Tuning a nanobody against a MoaD/ThiS family protein

The target was a MoaD/ThiS family protein from an Alphaproteobacteria bacterium: MATVRFTSALKRFLAAPPAEVAGATVGEALAAVFEARPALRGYVLDDQGALRRHVAVYIGGEAVRDRVKLSDPIGPEDDIYVFQALTGG

The starting binder was a nanobody of 119 residues: QVKLQESGGGLVQPGESLTLSCAVSVRLSSINEMGWYRQAPGKQREMVASIDSGGDTLYLDSVKGRFTVSRDNTKNTVKLQMNSLKPEDTAIYYCNALQAGRGTLGNYWGQGTQVTVSS

A model of the two together, with the target as the first chain:
Amino acid sequence: MATVRFTSALKRFLAAPPAEVAGATVGEALAAVFEARPALRGYVLDDQGALRRHVAVYIGGEAVRDRVKLSDPIGPEDDIYVFQALTGG
Amino acid sequence: QVKLQESGGGLVQPGESLTLSCAVSVRLSSINEMGWYRQAPGKQREMVASIDSGGDTLYLDSVKGRFTVSRDNTKNTVKLQMNSLKPEDTAIYYCNALQAGRGTLGNYWGQGTQVTVSS
Repeated sequence: MATVRFTSALKRFLAAPPAEVAGATVGEALAAVFEARPALRGYVLDDQGALRRHVAVYIGGEAVRDRVKLSDPIGPEDDIYVFQALTGG
Repeated sequence: QVKLQESGGGLVQPGESLTLSCAVSVRLSSINEMGWYRQAPGKQREMVASIDSGGDTLYLDSVKGRFTVSRDNTKNTVKLQMNSLKPEDTAIYYCNALQAGRGTLGNYWGQGTQVTVSS
């Protein structure tokens, strides 16, 4: 299962540990996280389901290419990092 | 390329304190998150404390109230103050830096420093 990790800025809202999730794409992995932690969704995705402008997602050290459909493939040993830029910065 | 070097580990008695330091080879303002991790023999590496560029911190529940992470941007160092040490805190402690670049994520680790709390 892939591991989804959040930075301290996001973790403080939900005290969320790294989540191990199933899925074939980054979008499926994030959907699984949001099912367990619904409040995270609005911090990560906009109303259209795309990544918010100030959110970055990396798979194995590479930025996701599909910020809208989140169709980038993932493997069972991938680390997925979700960063949130600080406002004003 | 970011280099991290830990220092301050050692052998102590239960209840004593240690301060770990992590020297960072680049300006801390270019680092999105700094973390302290530990790994005891036979266990998986676990996050102990983290601090982001805005100063927000998180702690492992078992060290909360005993450990404090801090950063000094002028000295390019991150510290972990460890108070009221217990034998269960015995581990190799690693400094970690996450640098979110355009297109790639830098994920850097130090070599680790041993902390041993006698039983």

The site had two main parts. Target S8, A9, K11 and R12 formed a largely polar helical patch, which faced the nanobody's CDR1 and CDR2 loops. Target Y58, Y81 and F83 formed an aromatic surface on the strands, covered mostly by CDR3.

Residues are numbered sequentially along each chain, without an antibody numbering scheme. Each step modified the best design so far, called the baseline. All structures and binding effects here are computed predictions, not measurements, and they may be mistaken.

Predicted affinity following the first step, D52S/L58Y in CDR2, turned out much higher. The new tyrosine kept leucine's contact with target K11 and also reached P17, while binder M47 settled against that same lysine. Serine gave up aspartate's hydrogen bond to the target A9 backbone. The ring's broader reach looked like the source of the gain, though this step alone could not separate the two changes. Both entered the baseline.

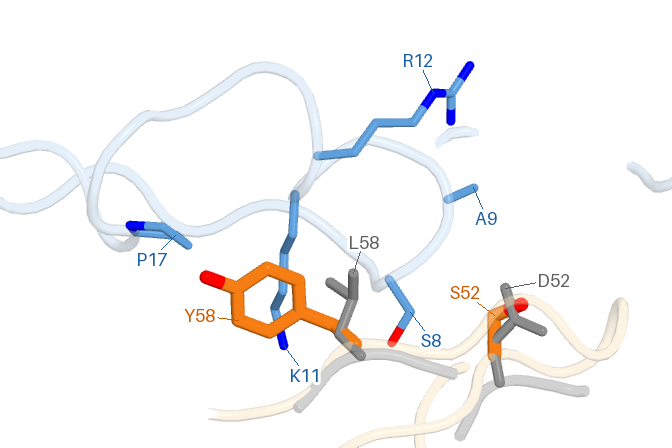
L58Y and D52S near target S8, A9, K11, R12 and P17, with old side chains in gray, new ones in orange and target residues in blue. Throughout, dashed lines are the polar contacts of just the one model drawn; the discussion ignores those that don't recur across predictions.

The binder was next modified through T104W in CDR3, and its predicted affinity fell sharply. Threonine had only grazed the target around Y58 and G61, and tryptophan did little more despite its size. Elsewhere, binder E33 lost its salt bridge to target K11, suggesting that the bulk disturbed the overall fit.

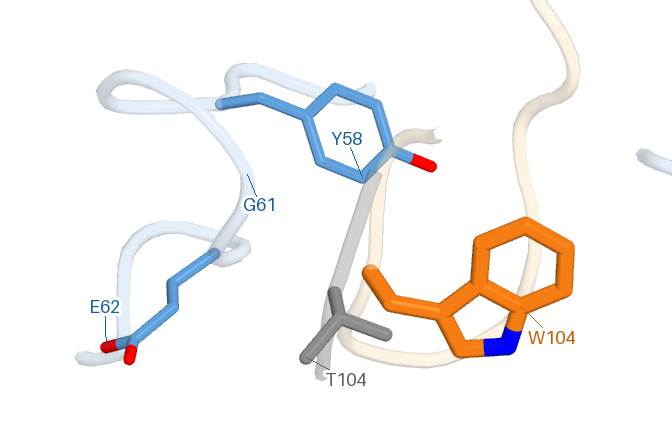
T104W beside target Y58, G61 and E62.

The model said S53Y in CDR2 greatly weakened the interface. Serine had no lasting contact, whereas tyrosine reached target L86. However, the backbones of binder S50 and I51 lost their hydrogen bonds to target S8, so the new contact may have come at the cost of the loop's seating.

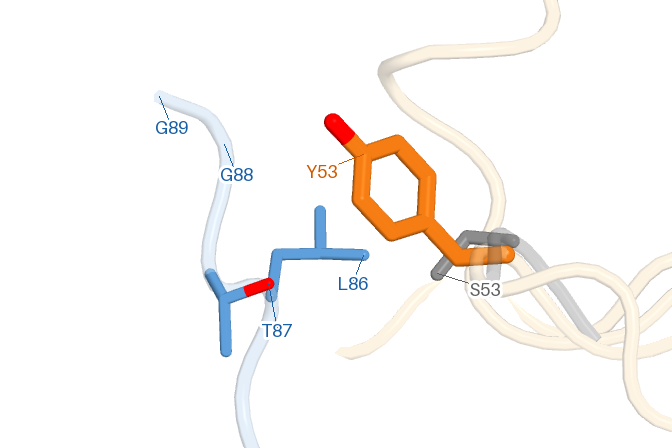
S53Y with target L86, T87, G88 and G89.

Computed affinity after E33N/D56F/T104V, one change in each CDR, turned out far lower. The variant could not be placed reliably, leaving only the old contacts to interpret. Binder E33 had hydrogen-bonded to target S8 and paired with K11, and binder D56 had rested against target S8 and A9. A shorter, neutral asparagine cannot form that salt bridge, which is one plausible cause.

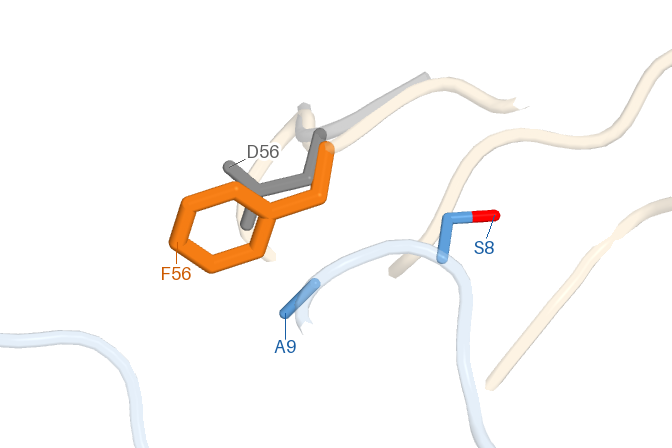
D56F laid onto the earlier design's pose, near target S8 and A9.

With S52D/A100Q/T104G, the binder's predicted affinity dropped. Aspartate regained its bond to the target A9 backbone, glutamine added one to target Y58, and glycine remained marginal. Against that, binder S50, I51 and G101 all lost backbone hydrogen bonds to the target, a cost the new bonds apparently did not cover.

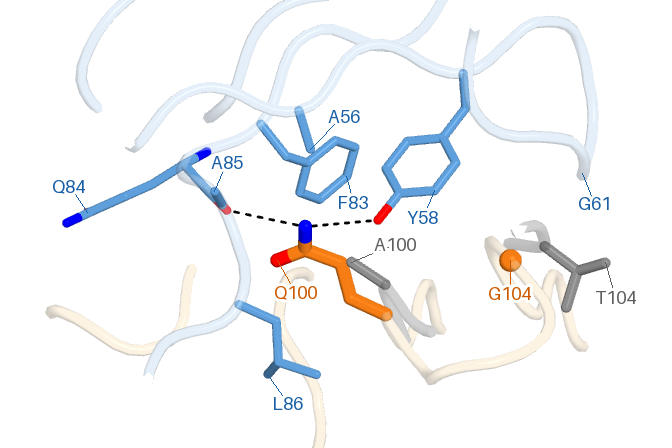
A100Q and T104G among target residues including Y58, G61 and F83.

According to the model, I51V/G101L weakened the interface considerably. In CDR3, leucine kept glycine's backbone bond to target Y58 but added no packing. In CDR2, valine lost isoleucine's backbone bond to target S8, and binder E33 and S50 let go of target K11. The visible damage lay at the helical patch, though either change could have caused it.

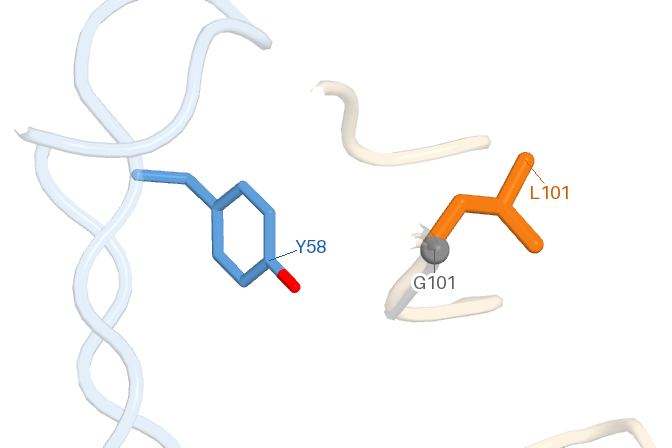
G101L next to target Y58.

Expected affinity following G101Y/G103D/N107L, all in CDR3, came out much lower, and no dependable binding arrangement emerged. The two glycines had bonded through their backbones to target Y58 and A63, while the asparagine had only brushed target Y81. Glycine allows backbone shapes that other residues resist, so the loop may have lost a necessary turn.

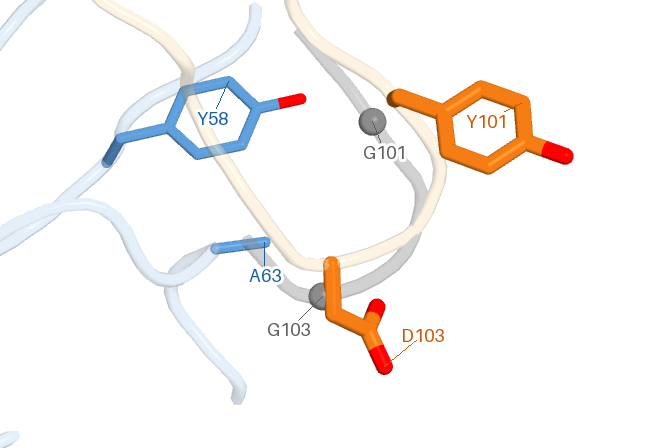
G103D and G101Y with target Y58 and A63.

The next step introduced L98V/G103Y, and predicted affinity fell steeply, with the binder's position left uncertain. Binder L98 had lain against target Y81 and F83, and binder G103 had bonded to the target A63 backbone. Valine may be too short to cover those rings, or tyrosine may have distorted the loop.

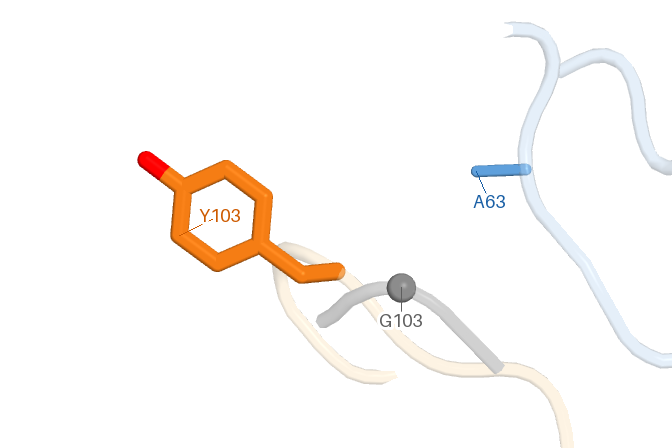
G103Y beside target A63.

The model judged that N107D left the interface far weaker. Asparagine's light touch on target Y81 disappeared, as did CDR2 backbone bonds to target S8. A negative charge may be poorly suited to the edge of this aromatic surface, but so small a local contact does not explain so large a loss.

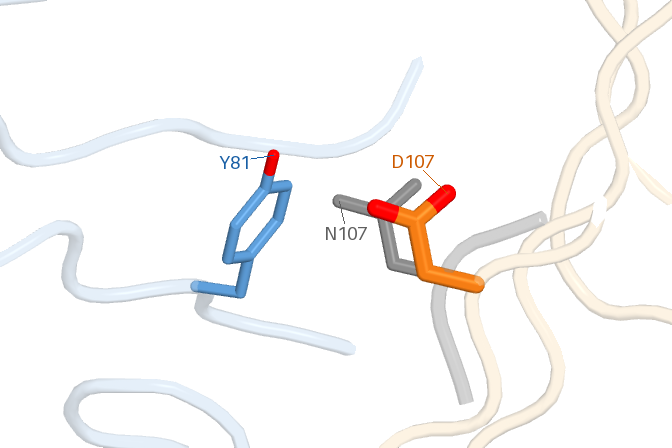
N107D near target Y81.

Predicted affinity after A100P/T104S turned out lower. Proline sat against target Y58 and F83 as alanine had, and serine stayed as peripheral as threonine. The losses appeared over in CDR2, which gave up backbone bonds to target S8 and packing with P17. The local contacts offered no clear reason.

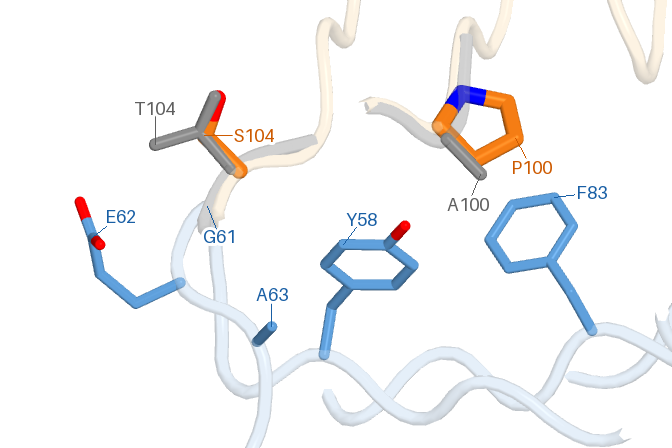
A100P and T104S with target Y58, G61, E62, A63 and F83.

When the binder took on D56H/L98N/G103N, its computed affinity plunged, and no trustworthy complex was found. The old residues had met the target at S8 and A9, at Y81 and F83, and at A63, respectively. Offering polar asparagine to two aromatic rings in place of leucine seems unfavorable, though the other changes may share the blame.

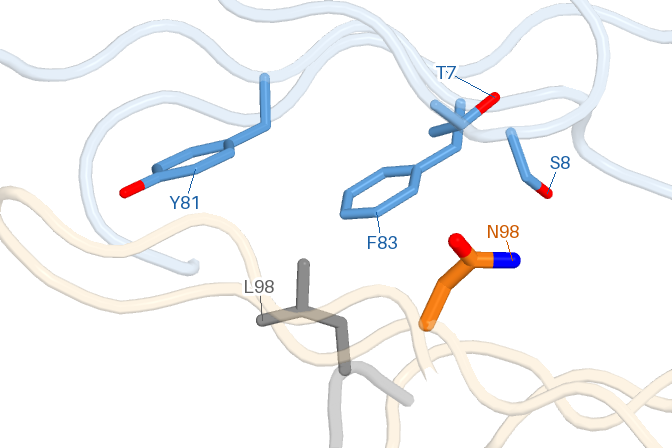
L98N with target T7, S8, Y81 and F83.

The model said S52D, on its own, strengthened the interface. Serine had hardly met target S8, whereas aspartate packed against it and hydrogen-bonded to the A9 backbone. A short carboxylate is well suited to the exposed backbone NH groups at the start of a helix, which may explain the preference.

This reversion became the baseline, leaving L58Y as the only difference from the start and thus the source of the first gain. It also suggested that A100Q, T104G or both had dragged down the earlier combination with S52D.

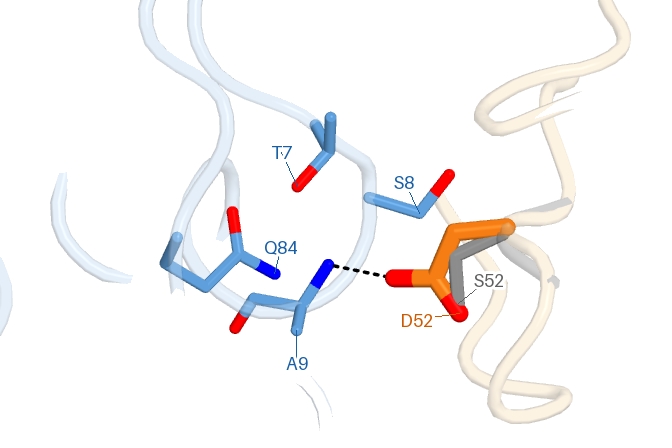
S52D beside target T7, S8, A9 and Q84.

Modelled affinity following I51A/S53H/Y58F in CDR2 came out lower. Alanine kept the backbone bond to target S8, histidine reached target L86, and phenylalanine preserved tyrosine's packing on target K11, R12 and P17. These contacts do not account for the decline, although once again a ring at binder position 53 accompanied a loss.

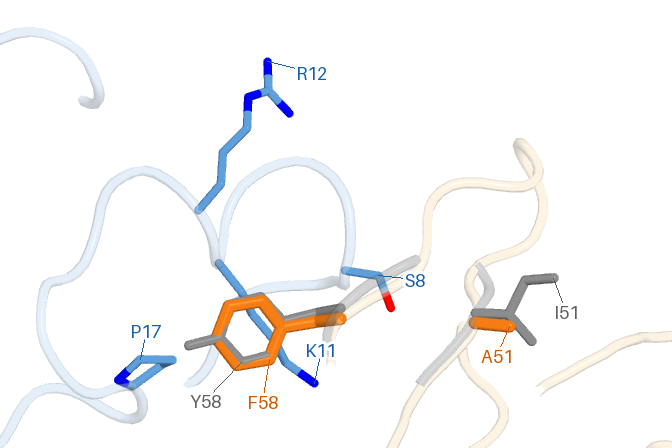
Binder Y58F and I51A with target S8, K11, R12 and P17.

The binder was then altered through N32R/S50T/A100P, and its predicted affinity rose. In CDR1, arginine kept asparagine's contact with target F83 while also reaching L86 and hydrogen-bonding to the Q84 backbone. Its long aliphatic stem and polar tip suit such a mixed surface. Threonine kept a bond to target S8 but lost serine's bond to K11, and proline covered the same two rings as alanine. Arginine offered the clearest structural explanation, but it was not tested alone. All three changes joined the baseline.

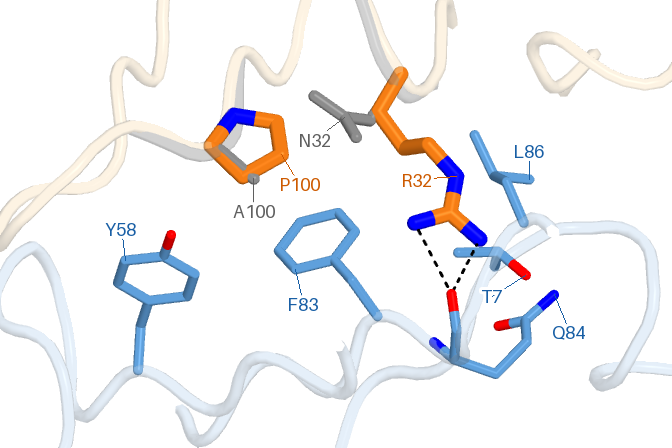
N32R and A100P with target T7, Y58, F83, Q84 and L86.

In the model, D52E/P100I weakened the interface severely. Glutamate still contacted target S8 but lost aspartate's bond to the A9 backbone, as though one extra carbon misplaced the charge. Isoleucine held on to target F83 but lost proline's contact with target Y58. Both parts of the site had therefore given something up.

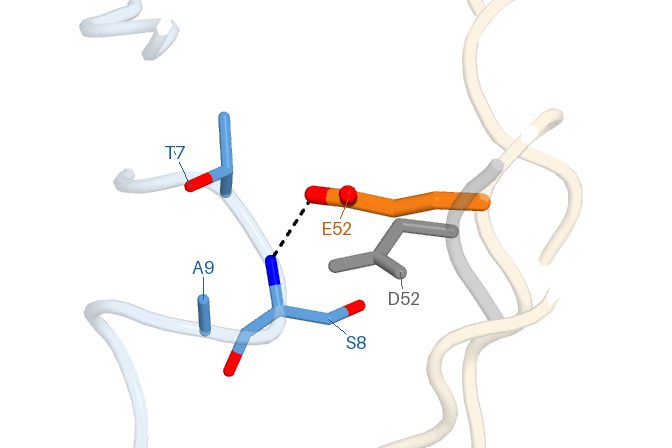
D52E near target T7, S8 and A9.

Predicted affinity after R32Y/L98A/G101P turned out far lower, with no convincing placement on the target. The step removed the arginine that had reached target Q84 and L86, along with most of the leucine that had covered Y81 and F83. Proline also restricts the backbone and lacks an amide hydrogen, a possible problem where glycine had bonded to target Y58.

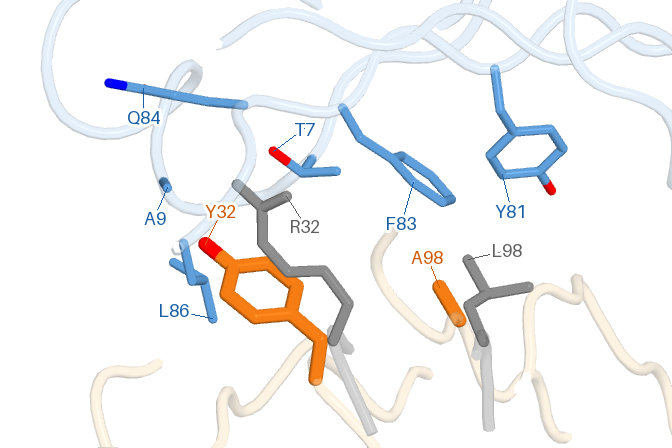
R32Y and L98A among target residues including Y81, F83, Q84 and L86.

With the single change D52Q, the binder's expected affinity fell a long way. Glutamine made a hydrogen bond to target S8 but lost aspartate's packing there and its bond to A9. The salt bridge from binder E33 to target K11 also went. Taken with serine and glutamate, this suggested that the position favors aspartate's particular combination of length and charge.

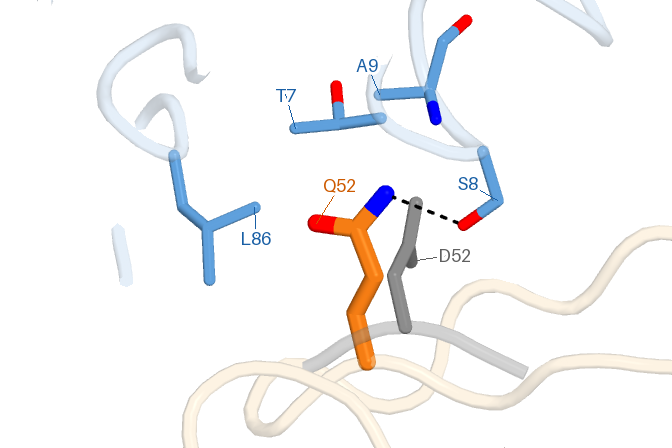
D52Q with target T7, S8, A9 and L86.

The model said T50S left the interface about as strong as before. Both residues offered a hydrogen bond to target S8, and serine added one to K11, while binder M47 lost contact with target P17. Either small hydroxyl seemed adequate, so the earlier three-change gain probably owed more to N32R, A100P or both. The baseline kept threonine.

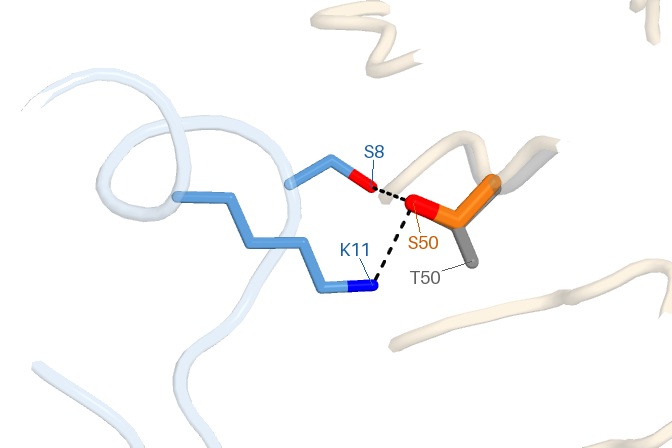
T50S beside target S8 and K11.

Computed affinity following R32D/P100Q turned out lower. Aspartate still touched target F83 but no longer reached Q84 or L86 as arginine had. Glutamine kept proline's packing and hydrogen-bonded to target Y58, yet binder G101 lost its own bond to that tyrosine. The same exchange had accompanied A100Q, hinting that glutamine here replaces one bond with another.

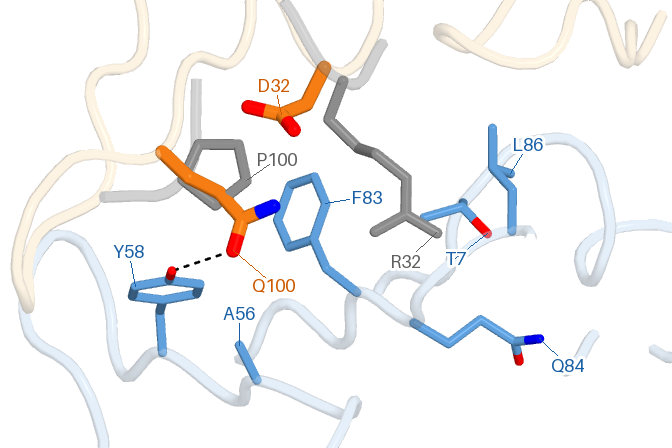
P100Q and R32D among target residues including Y58, F83, Q84 and L86.

The best design overall carried N32R/S50T/L58Y/A100P. Its interface was modelled with confidence, and it was predicted to bind far better than the start. Its sequence was: QVKLQESGGGLVQPGESLTLSCAVSVRLSSIREMGWYRQAPGKQREMVATIDSGGDTYYLDSVKGRFTVSRDNTKNTVKLQMNSLKPEDTAIYYCNALQPGRGTLGNYWGQGTQVTVSS

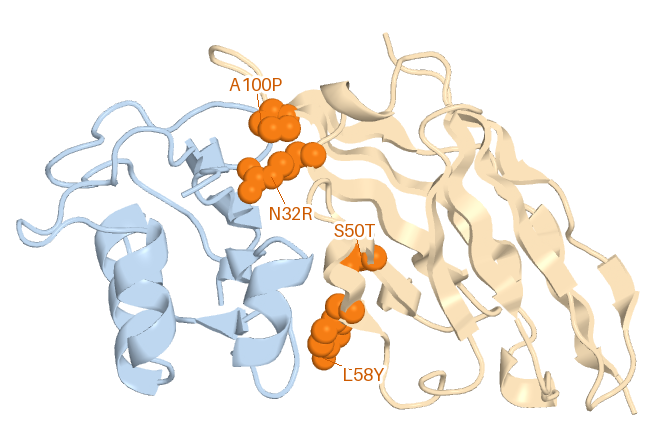
The whole final complex, with the target in pale blue, the binder in pale orange and side chains that differ from the start as orange spheres.

At this target's helical patch, the predictions favored precisely placed polar groups with a ring alongside. On the binder, that meant aspartate at 52 for the target A9 backbone, glutamate at 33 for target S8 and K11, serine or threonine at 50 for target S8, and tyrosine at 58 lying across target K11 and P17. The evidence was cleanest for binder D52 and Y58.

At the aromatic surface, they favored hydrophobic cover from binder L98, L105 and a compact residue at 100, with arginine at 32 extending toward target Q84 and L86. Binder G101 and G103 supplied backbone hydrogen bonds, and neutral N107 bonded to target Y81. Some of this is less certain, since binder L105 was never varied and most of these positions changed only in combinations.

The predictions argued against bulky rings at binder positions 53 and 104, a longer side chain at 52 and a negative charge at 107. Combinations that shortened binder L98 or replaced the glycines at 101 and 103 also fared badly. An added contact was generally a poor trade when it came with the loss of backbone hydrogen bonds to target S8 or Y58.